Target, the energy transducer TonB from Sphingomonas: MTHTHSFDEARWIAALGTAIDRATAADPITPGIRYRSGTATLAFCVDASGAISDIRVIEGSGDDSLDRRAIAKLRRAEPLPQGPAGAARRTHLAVVQVAEPVRLPQQNDEKRRILTIA

Starting nanobody, numbered sequentially along its chain: DVQLVESGGGLVQPGGSLRLSCAASGDTKGIFLMGWYRQAPGKQRELVATITPLDQEIYADSVKGRFTISRDNAKNTVYLQMNSLRPEDTAVYYCNALATGKSGSFPRYWGQGTLVTVSS

Here is the predicted structure of the unmutated complex.
């Protein structure tokens, strides 16, 4: 692409892609259980320490609970692979696949309101 | 800017196959995700398939096992192989690209669409 990437930085970018793809892949499902599922497209930044910051929902799943689940799923990948010293913070996008079991009639919604994530 | 041009749509009988292509041109180095959406008459546009930069394939449940998304990076082109087509697959199919833009924006680009009709 450009001359701005060193060999070590190029290797870091590749490692980030692999780790993010693994972290955002579909969850295992259990046969016989009904699921609500969706995808959310998230933007975020990764610095050389592997820390994730500035998570934003670019396109939601249509369901706030599934979107919060997508954000939490991405957070569990932290720390991501570390980059070379001095490497610039990078913006990355991910399509996060999420699934949540369908609950019996009295749904437990209280846990879904604990986190506010913009 | 990015331009997307779809091709490969047409009329096919149930059980048949079609392969859609989407060629990206222009400022393609900013493209992060490419994929396919479809819109049937009277319905909202829905995701069909997306391919990530590391070739992870994501499909809508309604097409899993029948459709395959793939990419040729040398040509900046994505493909949608559609097998075992059903009348409910009838729709205009749109290529979509999600990119990084100026000032931290993430613009989406759409093709003009290609019609797929599955009918006897």
């Amino acid at each position: 692409m450009t001359h701005t990437h060193s060999f070590d930085e190029a290797r870091w970018i590749a490692a980030l892609g692999t780790a993010i793809d693994r972290a955002t892949a579909a969850d295992p499902i259990t046969p016989g259980i009904r699921y609500r599922s969706g995808t959310a497209t998230l933007a975020f930044c990764v610095d050389a320490s592997g820390a994730i910051s500035d998570i934003r929902v670019i396109e939601g799943s249509g369901d706030d609970s599934l979107d919060r689940r997508a954000i939490a799923k991405l957070r569990r990948a932290e720390p991501l692979p570390q980059g070379p010293a001095g490497a610039a913070r990078r913006t990355h996008l991910a399509v996060v696949q999420v699934a949540e079991p369908v609950r019996l009639p009295q749904q437990n919604d209280e846990k879904r309101r604990i986190l506010t994530i913009a | 800017d990015v331009q997307l041009v779809e091709s490969g749509g047409g009329l096919v009988q149930p059980g048949g196959s079609l392969r859609l292509s989407c060629a990206a041109s222009g400022d393609t180095k900013g493209i992060f995700l490419m994929g396919w959406y479809r819109q049937a008459p009277g319905k909202q546009r829905e995701l069909v398939a997306t391919i990530t930069p590391l070739d992870q394939e994501i499909y809508a449940d309604s097409v899993k096992g029948r459709f395959t998304i793939s990419r040729d990076n040398a040509k900046n082109t994505v493909y949608l192989q559609m097998n075992s087509l059903r009348p409910e697959d009838t729709a205009v199919y749109y290529c979509n690209a999600l990119a990084t833009g100026k000032s931290g924006s993430f613009p989406r680009y759409w093709g003009q669409g290609t019609l797929v009709t599955v009918s006897s």

All structures and outcomes here are computed predictions, not laboratory measurements.

The first candidate puts leucine in place of the binder's Phe32, tyrosine in place of Leu33, serine in place of Thr50 and histidine in place of Thr52. Against the starting design, the predicted advantage goes to the start, which stays as the current lead. Its Phe32 and Leu33, in CDR1, cover target His92, Leu93 and Val95. In CDR2, Thr50 grazes target Val95 and Thr52 hydrogen-bonds to target Asp21. The candidate has no reliable pose, so its contacts are unknown.

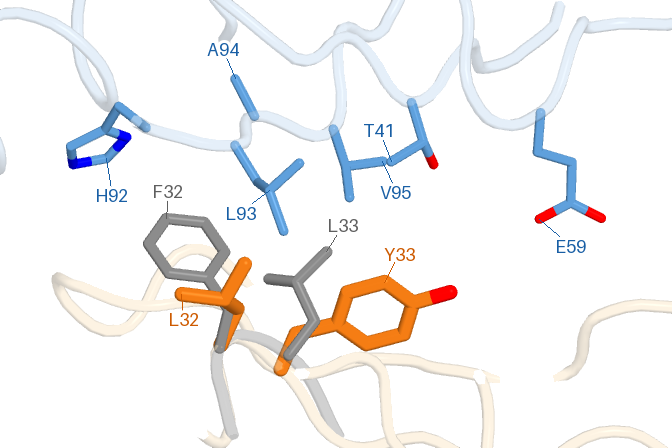
Leu32 and Tyr33, overlaid on the starting pose near target His92, Leu93 and Val95, with old side chains gray, new ones orange and target residues blue. In every panel, a dashed line is a polar contact in that particular model; a bond that most other predictions lack is treated as absent in the text.

For the candidate with serine in place of Gln56, lysine in place of Glu57 and glutamine in place of Thr100, predicted affinity improves. Ser56 trades contact with target Ala25 for a light touch on target Asp21, while position 57 still has no steady partner. In CDR3, previously idle position 100 now rests against target Thr91 and hydrogen-bonds to its backbone, which may contribute. All three substitutions carry forward.

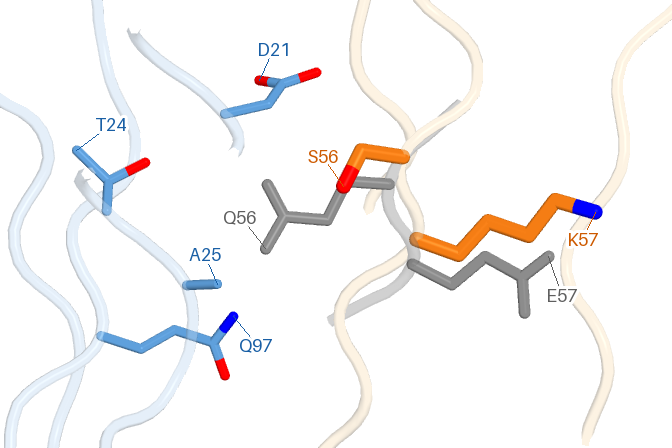
Ser56 and Lys57 with target Asp21, Thr24, Ala25 and Gln97.

With phenylalanine in place of Leu54, asparagine in place of Gly104 and proline in place of Phe106, the binder is predicted to bind far less tightly. In the current lead, Leu54 meets target Gly17, Gly104 brushes target Arg56, and Phe106 spans target Ala43, Arg56, Ile58, Thr91 and Leu93. Losing that broad aromatic cover is a plausible cause, although no dependable pose emerges to confirm it.

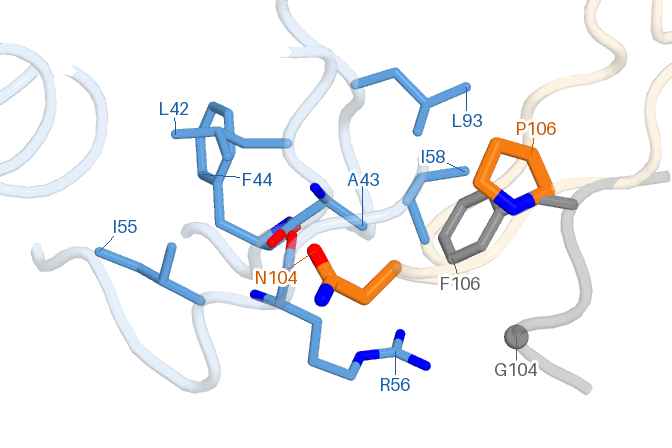
Pro106 and Asn104, overlaid on the earlier pose near target Ala43, Arg56, Ile58 and Leu93.

Modelling serine in place of Pro53 and valine in place of the binder's Ile58 suggests much better binding. Ser53 lightly meets target Ile13 and His92, and the smaller Val58 retains target Val95 and Gln97. The pose shifts: Leu54 leaves target Gly17 for Ile13 and Leu16, Phe32 gains target Thr91, and framework Tyr37 loses its hydrogen bond to target Glu59. Better hydrophobic seating against the helix may explain the gain. This candidate becomes the current lead.

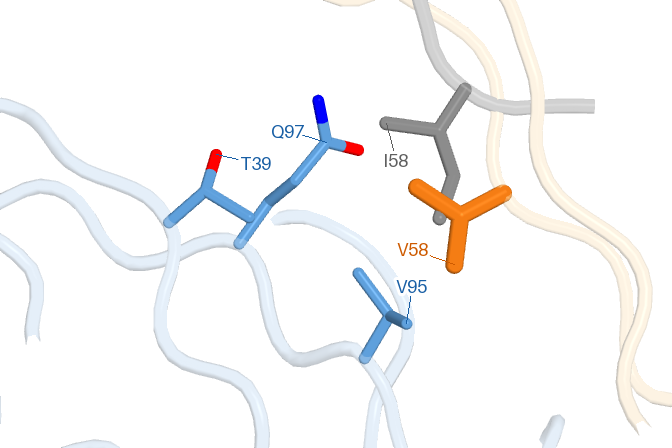
Val58 with target Thr39, Val95 and Gln97.

Phenylalanine in place of Leu33, tyrosine in place of Ser56 and tryptophan in place of Tyr59 are together expected to weaken binding greatly. Phe33 reaches target Thr41 and presses more fully on Leu93 and Val95, and Trp59 keeps the backbone hydrogen bond to target Gln97. Tyr56 exchanges serine's hydrogen bond to target Asp21 for bonds to target Thr24 and the Val95 backbone. Leu54, however, loses target Leu16, so the added bulk may disturb the fit at the helix.

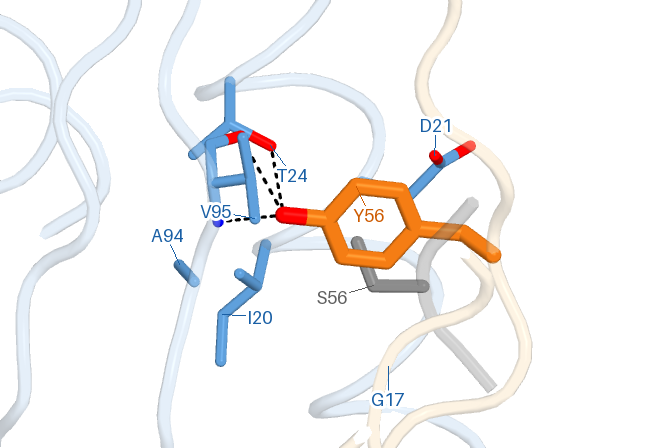
Tyr56 with target Asp21, Thr24 and Val95.

Tryptophan in place of Phe32 and tyrosine in place of Leu54, set against the current lead, give the lead a large predicted advantage. Trp32 keeps target Thr91 and Leu93. Tyr54 gives up target Ile13, Leu16 and His92 for Gly17 and a hydrogen bond to the Leu93 backbone. The pose shifts and gains contacts elsewhere, including the bond from Tyr37 to target Glu59, but these apparently do not replace leucine's hydrophobic fit.

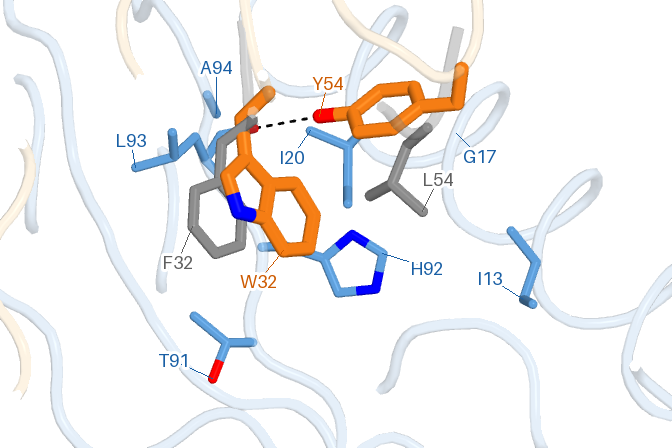
Tyr54 and Trp32 with target Ile13, Gly17, Thr91, His92 and Leu93.

For the candidate with threonine in place of Phe32, histidine in place of Leu54 and arginine in place of Ser56, computed affinity declines sharply. Thr32 only skims target Leu93, and His54 has no steady partner. Arg56 of the binder lies against target Asp21 and hydrogen-bonds to target Thr24 and Val95, while the pose moves and Tyr59 loses its bond to target Gln97. New polar contacts seem a poor exchange for two hydrophobic anchors.

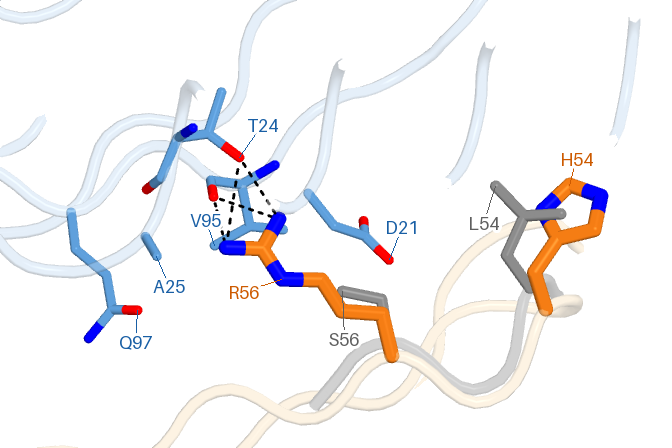
The binder's Arg56 and His54 near target Asp21, Thr24 and Val95, with the old binder overlaid on the new pose.

With arginine in place of Phe32, threonine in place of Ser56, glycine in place of Leu98 and phenylalanine in place of Gly104, the binder is predicted to hold the target much more loosely. Phe32 and Leu98 both cover target Leu93 in the current lead, a role that suits neither a charged side chain nor glycine. Ser56 and the Gly104 backbone supply hydrogen bonds to target Asp21 and Arg56, respectively. Without a trustworthy pose, the cause remains open.

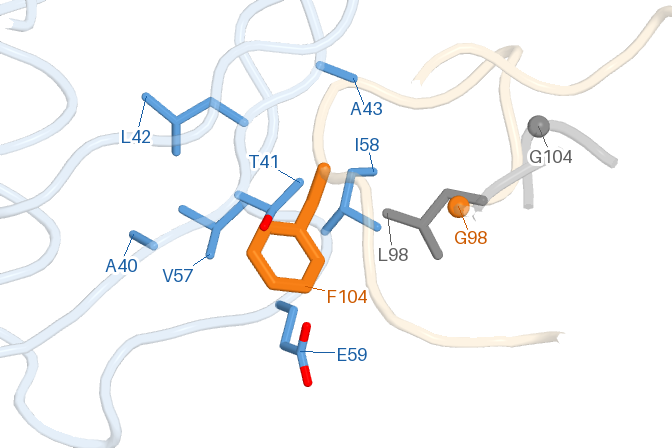
Phe104 and Gly98, overlaid on the earlier pose near target Thr41, Ala43, Ile58 and Glu59.

Modelling leucine in place of Phe32, isoleucine in place of Leu54, isoleucine in place of Leu98 and proline in place of Lys102 suggests better binding. Ile54 keeps target Ile13, Leu16 and His92 and adds Gly17, so its branched shape may suit the helix surface. Leu32 releases target Thr91 but, like Ile98, stays on target Leu93. Position 102 has no steady contact before or after. No substitution can be credited alone, and all four enter the current lead.

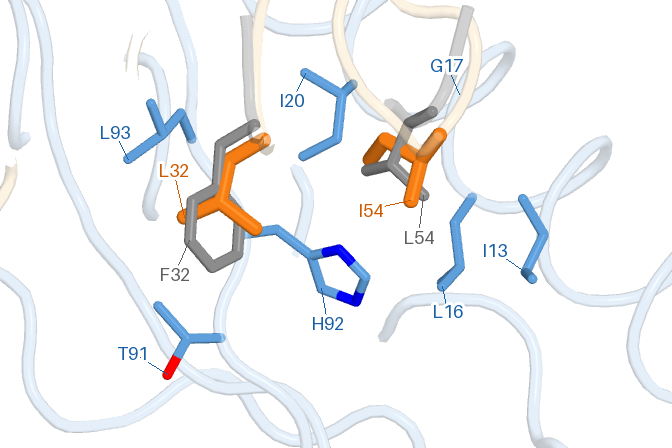
Ile54 and Leu32 with target Ile13, Leu16, Gly17, His92 and Leu93.

Glycine in place of Tyr59, glutamine in place of Gly104 and isoleucine in place of Phe106 are expected to weaken binding. Gln104 preserves the backbone hydrogen bond to target Arg56, but Gly59 loses the one to target Gln97. Ile106 reaches only target Ile58, suggesting that an aliphatic side chain cannot span the strand surface as the flat ring does.

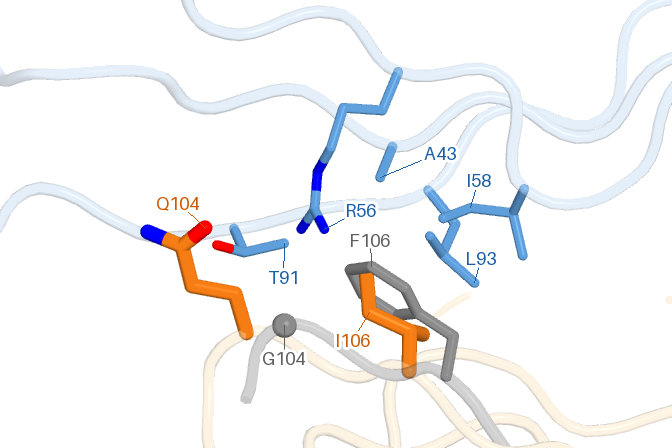
Ile106 and Gln104 with target Ala43, Arg56, Ile58, Thr91 and Leu93.

Methionine in place of Thr50, arginine in place of Ser56 and tyrosine in place of Phe106, compared with the current lead, leave the lead far ahead in predicted binding. Met50 sits more firmly on target Val95, and the new arginine forms a salt bridge with target Asp21. However, Tyr106 loses target Leu93, Ile54 loses target Leu16, and Lys57 loses a backbone hydrogen bond to target Asp21. These losses appear to outweigh the charge pairing.

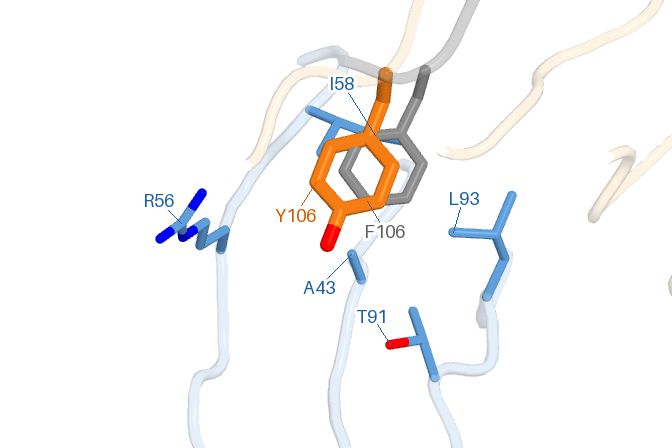
Tyr106 with target Ala43, Arg56, Ile58, Thr91 and Leu93.

For the candidate with isoleucine in place of Leu32, aspartate in place of Ile54 and glutamate in place of Asp55, predicted affinity falls steeply. Ile32 retains target Leu93. Asp54 hydrogen-bonds to target His92 but abandons Ile13, Leu16 and Gly17, probably because a carboxylate suits that nonpolar patch poorly. Glu55 loses aspartate's faint contact with target Asp21, and the Lys57 backbone bond to that residue also disappears.

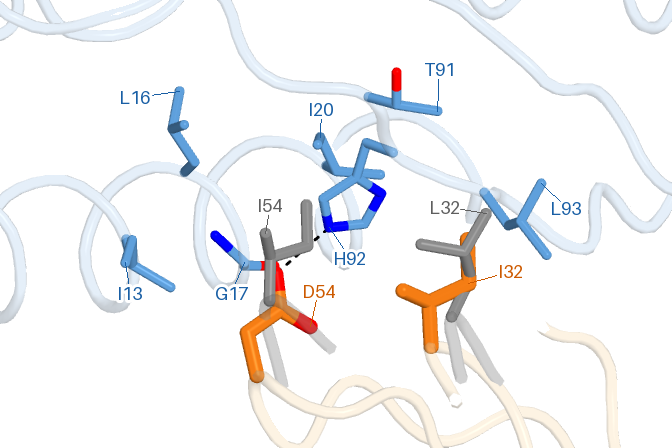
Asp54 and Ile32 with target Ile13, Leu16, Gly17, His92 and Leu93.

With glutamate in place of Asp55 and aspartate in place of Ser56, the binder is predicted to bind less tightly. Glu55 again has no steady partner. Where serine hydrogen-bonded to target Asp21, Asp56 brings a second negative charge close, and the Lys57 backbone bond is lost. Repulsion is a likely contributor.

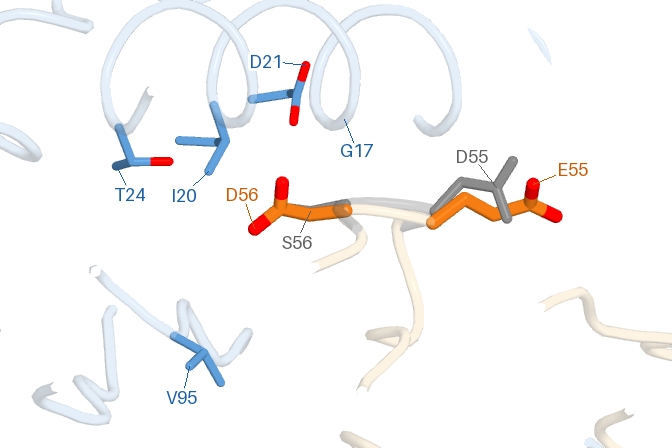
Asp56 and Glu55 near target Ile20, Asp21 and Thr24.

Modelling isoleucine in place of Leu33 and serine in place of Arg108 suggests poorer binding. Ile33 touches target Leu93 just as leucine does, whereas Ser108 cannot maintain arginine's salt bridge with target Glu59. The missing charge pair is the more evident explanation, although the two substitutions are not tested apart.

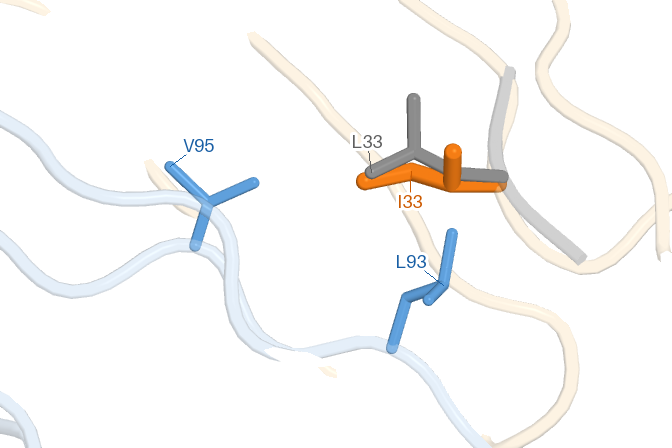
Ile33 with target Leu93 and Val95.

Serine in place of Leu32 and tyrosine in place of Ile54 are expected to weaken binding. Ser32 still meets target Leu93, with less nonpolar surface to offer. Tyr54 gains target Ile20 and Leu93, including a hydrogen bond to the latter's backbone, but leaves Ile13 and Leu16. The earlier tyrosine here lost the same two helix residues, which points to their importance.

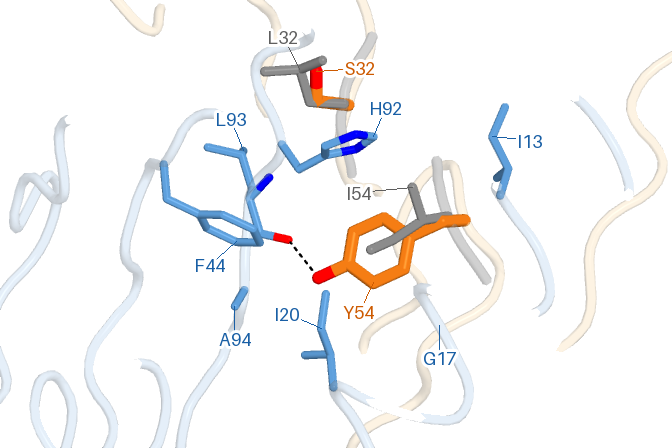
Tyr54 and Ser32 with target Ile13, Gly17, Ile20, His92 and Leu93.

Asparagine in place of Leu32, phenylalanine in place of Ile54, arginine in place of Ser105 and glutamate in place of Pro107, set against the current lead, give the lead a wide predicted margin. Asn32 stays on target Leu93 and hydrogen-bonds to the Thr91 backbone. Phe54 adds target Ile20 and Phe44 but loses Leu16. Positions 105 and 107 remain without steady contacts, yet the nearby Gly104 loses its bond to target Arg56, possibly through a change in loop shape.

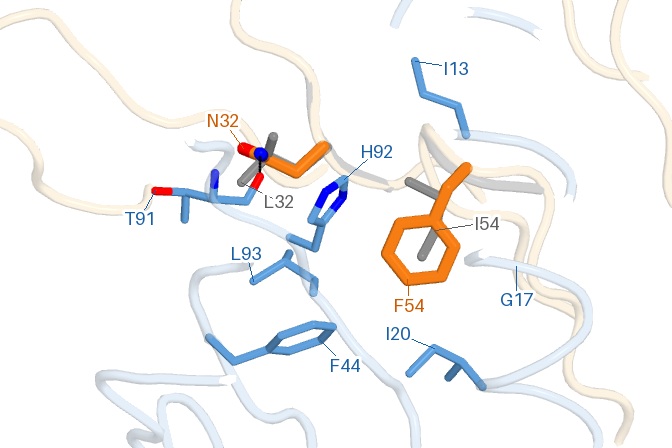
Phe54 and Asn32 with target Ile13, Ile20, Phe44, Thr91 and Leu93.

For the candidate with aspartate in place of Tyr59 and glutamine in place of Phe106, computed affinity drops greatly. Asp59 loses the backbone hydrogen bond to target Gln97. The pose shifts, taking Gln106 from phenylalanine's patch over to target Val95 and Gln97, and Gly104 separates from target Arg56. The aromatic ring may therefore help hold CDR3 in position.

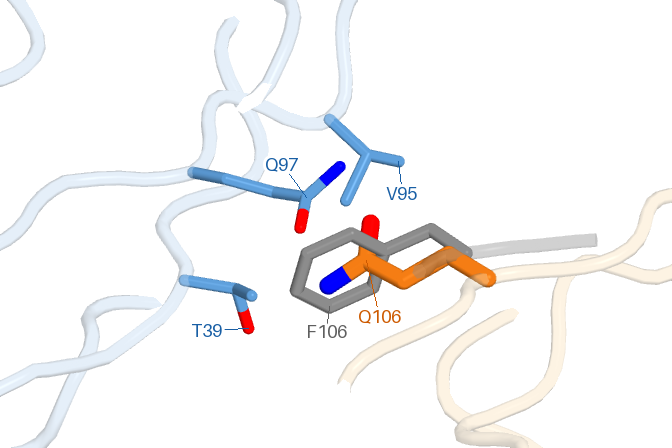
Gln106 with target Thr39, Val95 and Gln97, with the old binder overlaid on the new pose.

The best design overall is the lead that introduces Ile54. It carries Leu32, Ser53, Ile54, Ser56, Lys57, Val58, Ile98, Gln100 and Pro102, has a confidently modelled interface, and is predicted to bind far better than the start.

Final sequence: DVQLVESGGGLVQPGGSLRLSCAASGDTKGILLMGWYRQAPGKQRELVATITSIDSKVYADSVKGRFTISRDNAKNTVYLQMNSLRPEDTAVYYCNAIAQGPSGSFPRYWGQGTLVTVSS

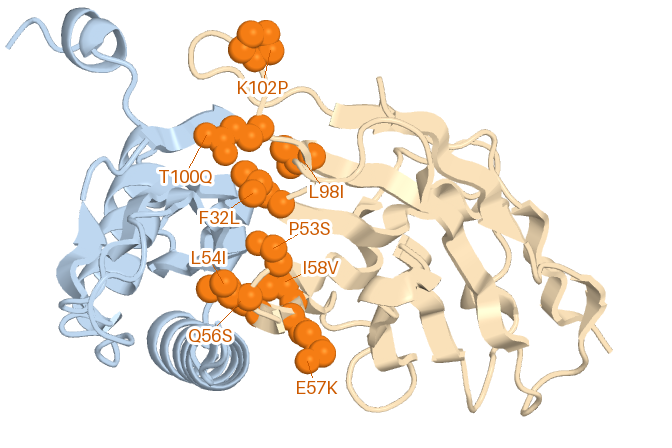
The whole final complex, with the target pale blue, the binder pale orange and side chains that differ from the start as orange spheres.

The predictions favor a binder that covers both the helix and the strands of TonB with well-fitted hydrophobic side chains. Position 54 does best with isoleucine or leucine against target Ile13, Leu16 and His92. Position 106 favors phenylalanine across target Ala43, Arg56, Ile58, Thr91 and Leu93. Aliphatic residues at 32, 33 and 98 surround target Leu93, and valine at 58 meets target Val95 and Gln97. The favored polar contacts are a small serine at 56 bonded to target Asp21, arginine at 108 paired with target Glu59, and backbone hydrogen bonds from binder positions 57, 59 and 104 to target Asp21, Gln97 and Arg56, respectively.

Because every candidate combines substitutions, these preferences are inferences. The predictions argue against aromatic or charged residues at 54, bulk or negative charge at 56, replacing Phe106 or Arg108, and adding polar contacts at the expense of hydrophobic fit.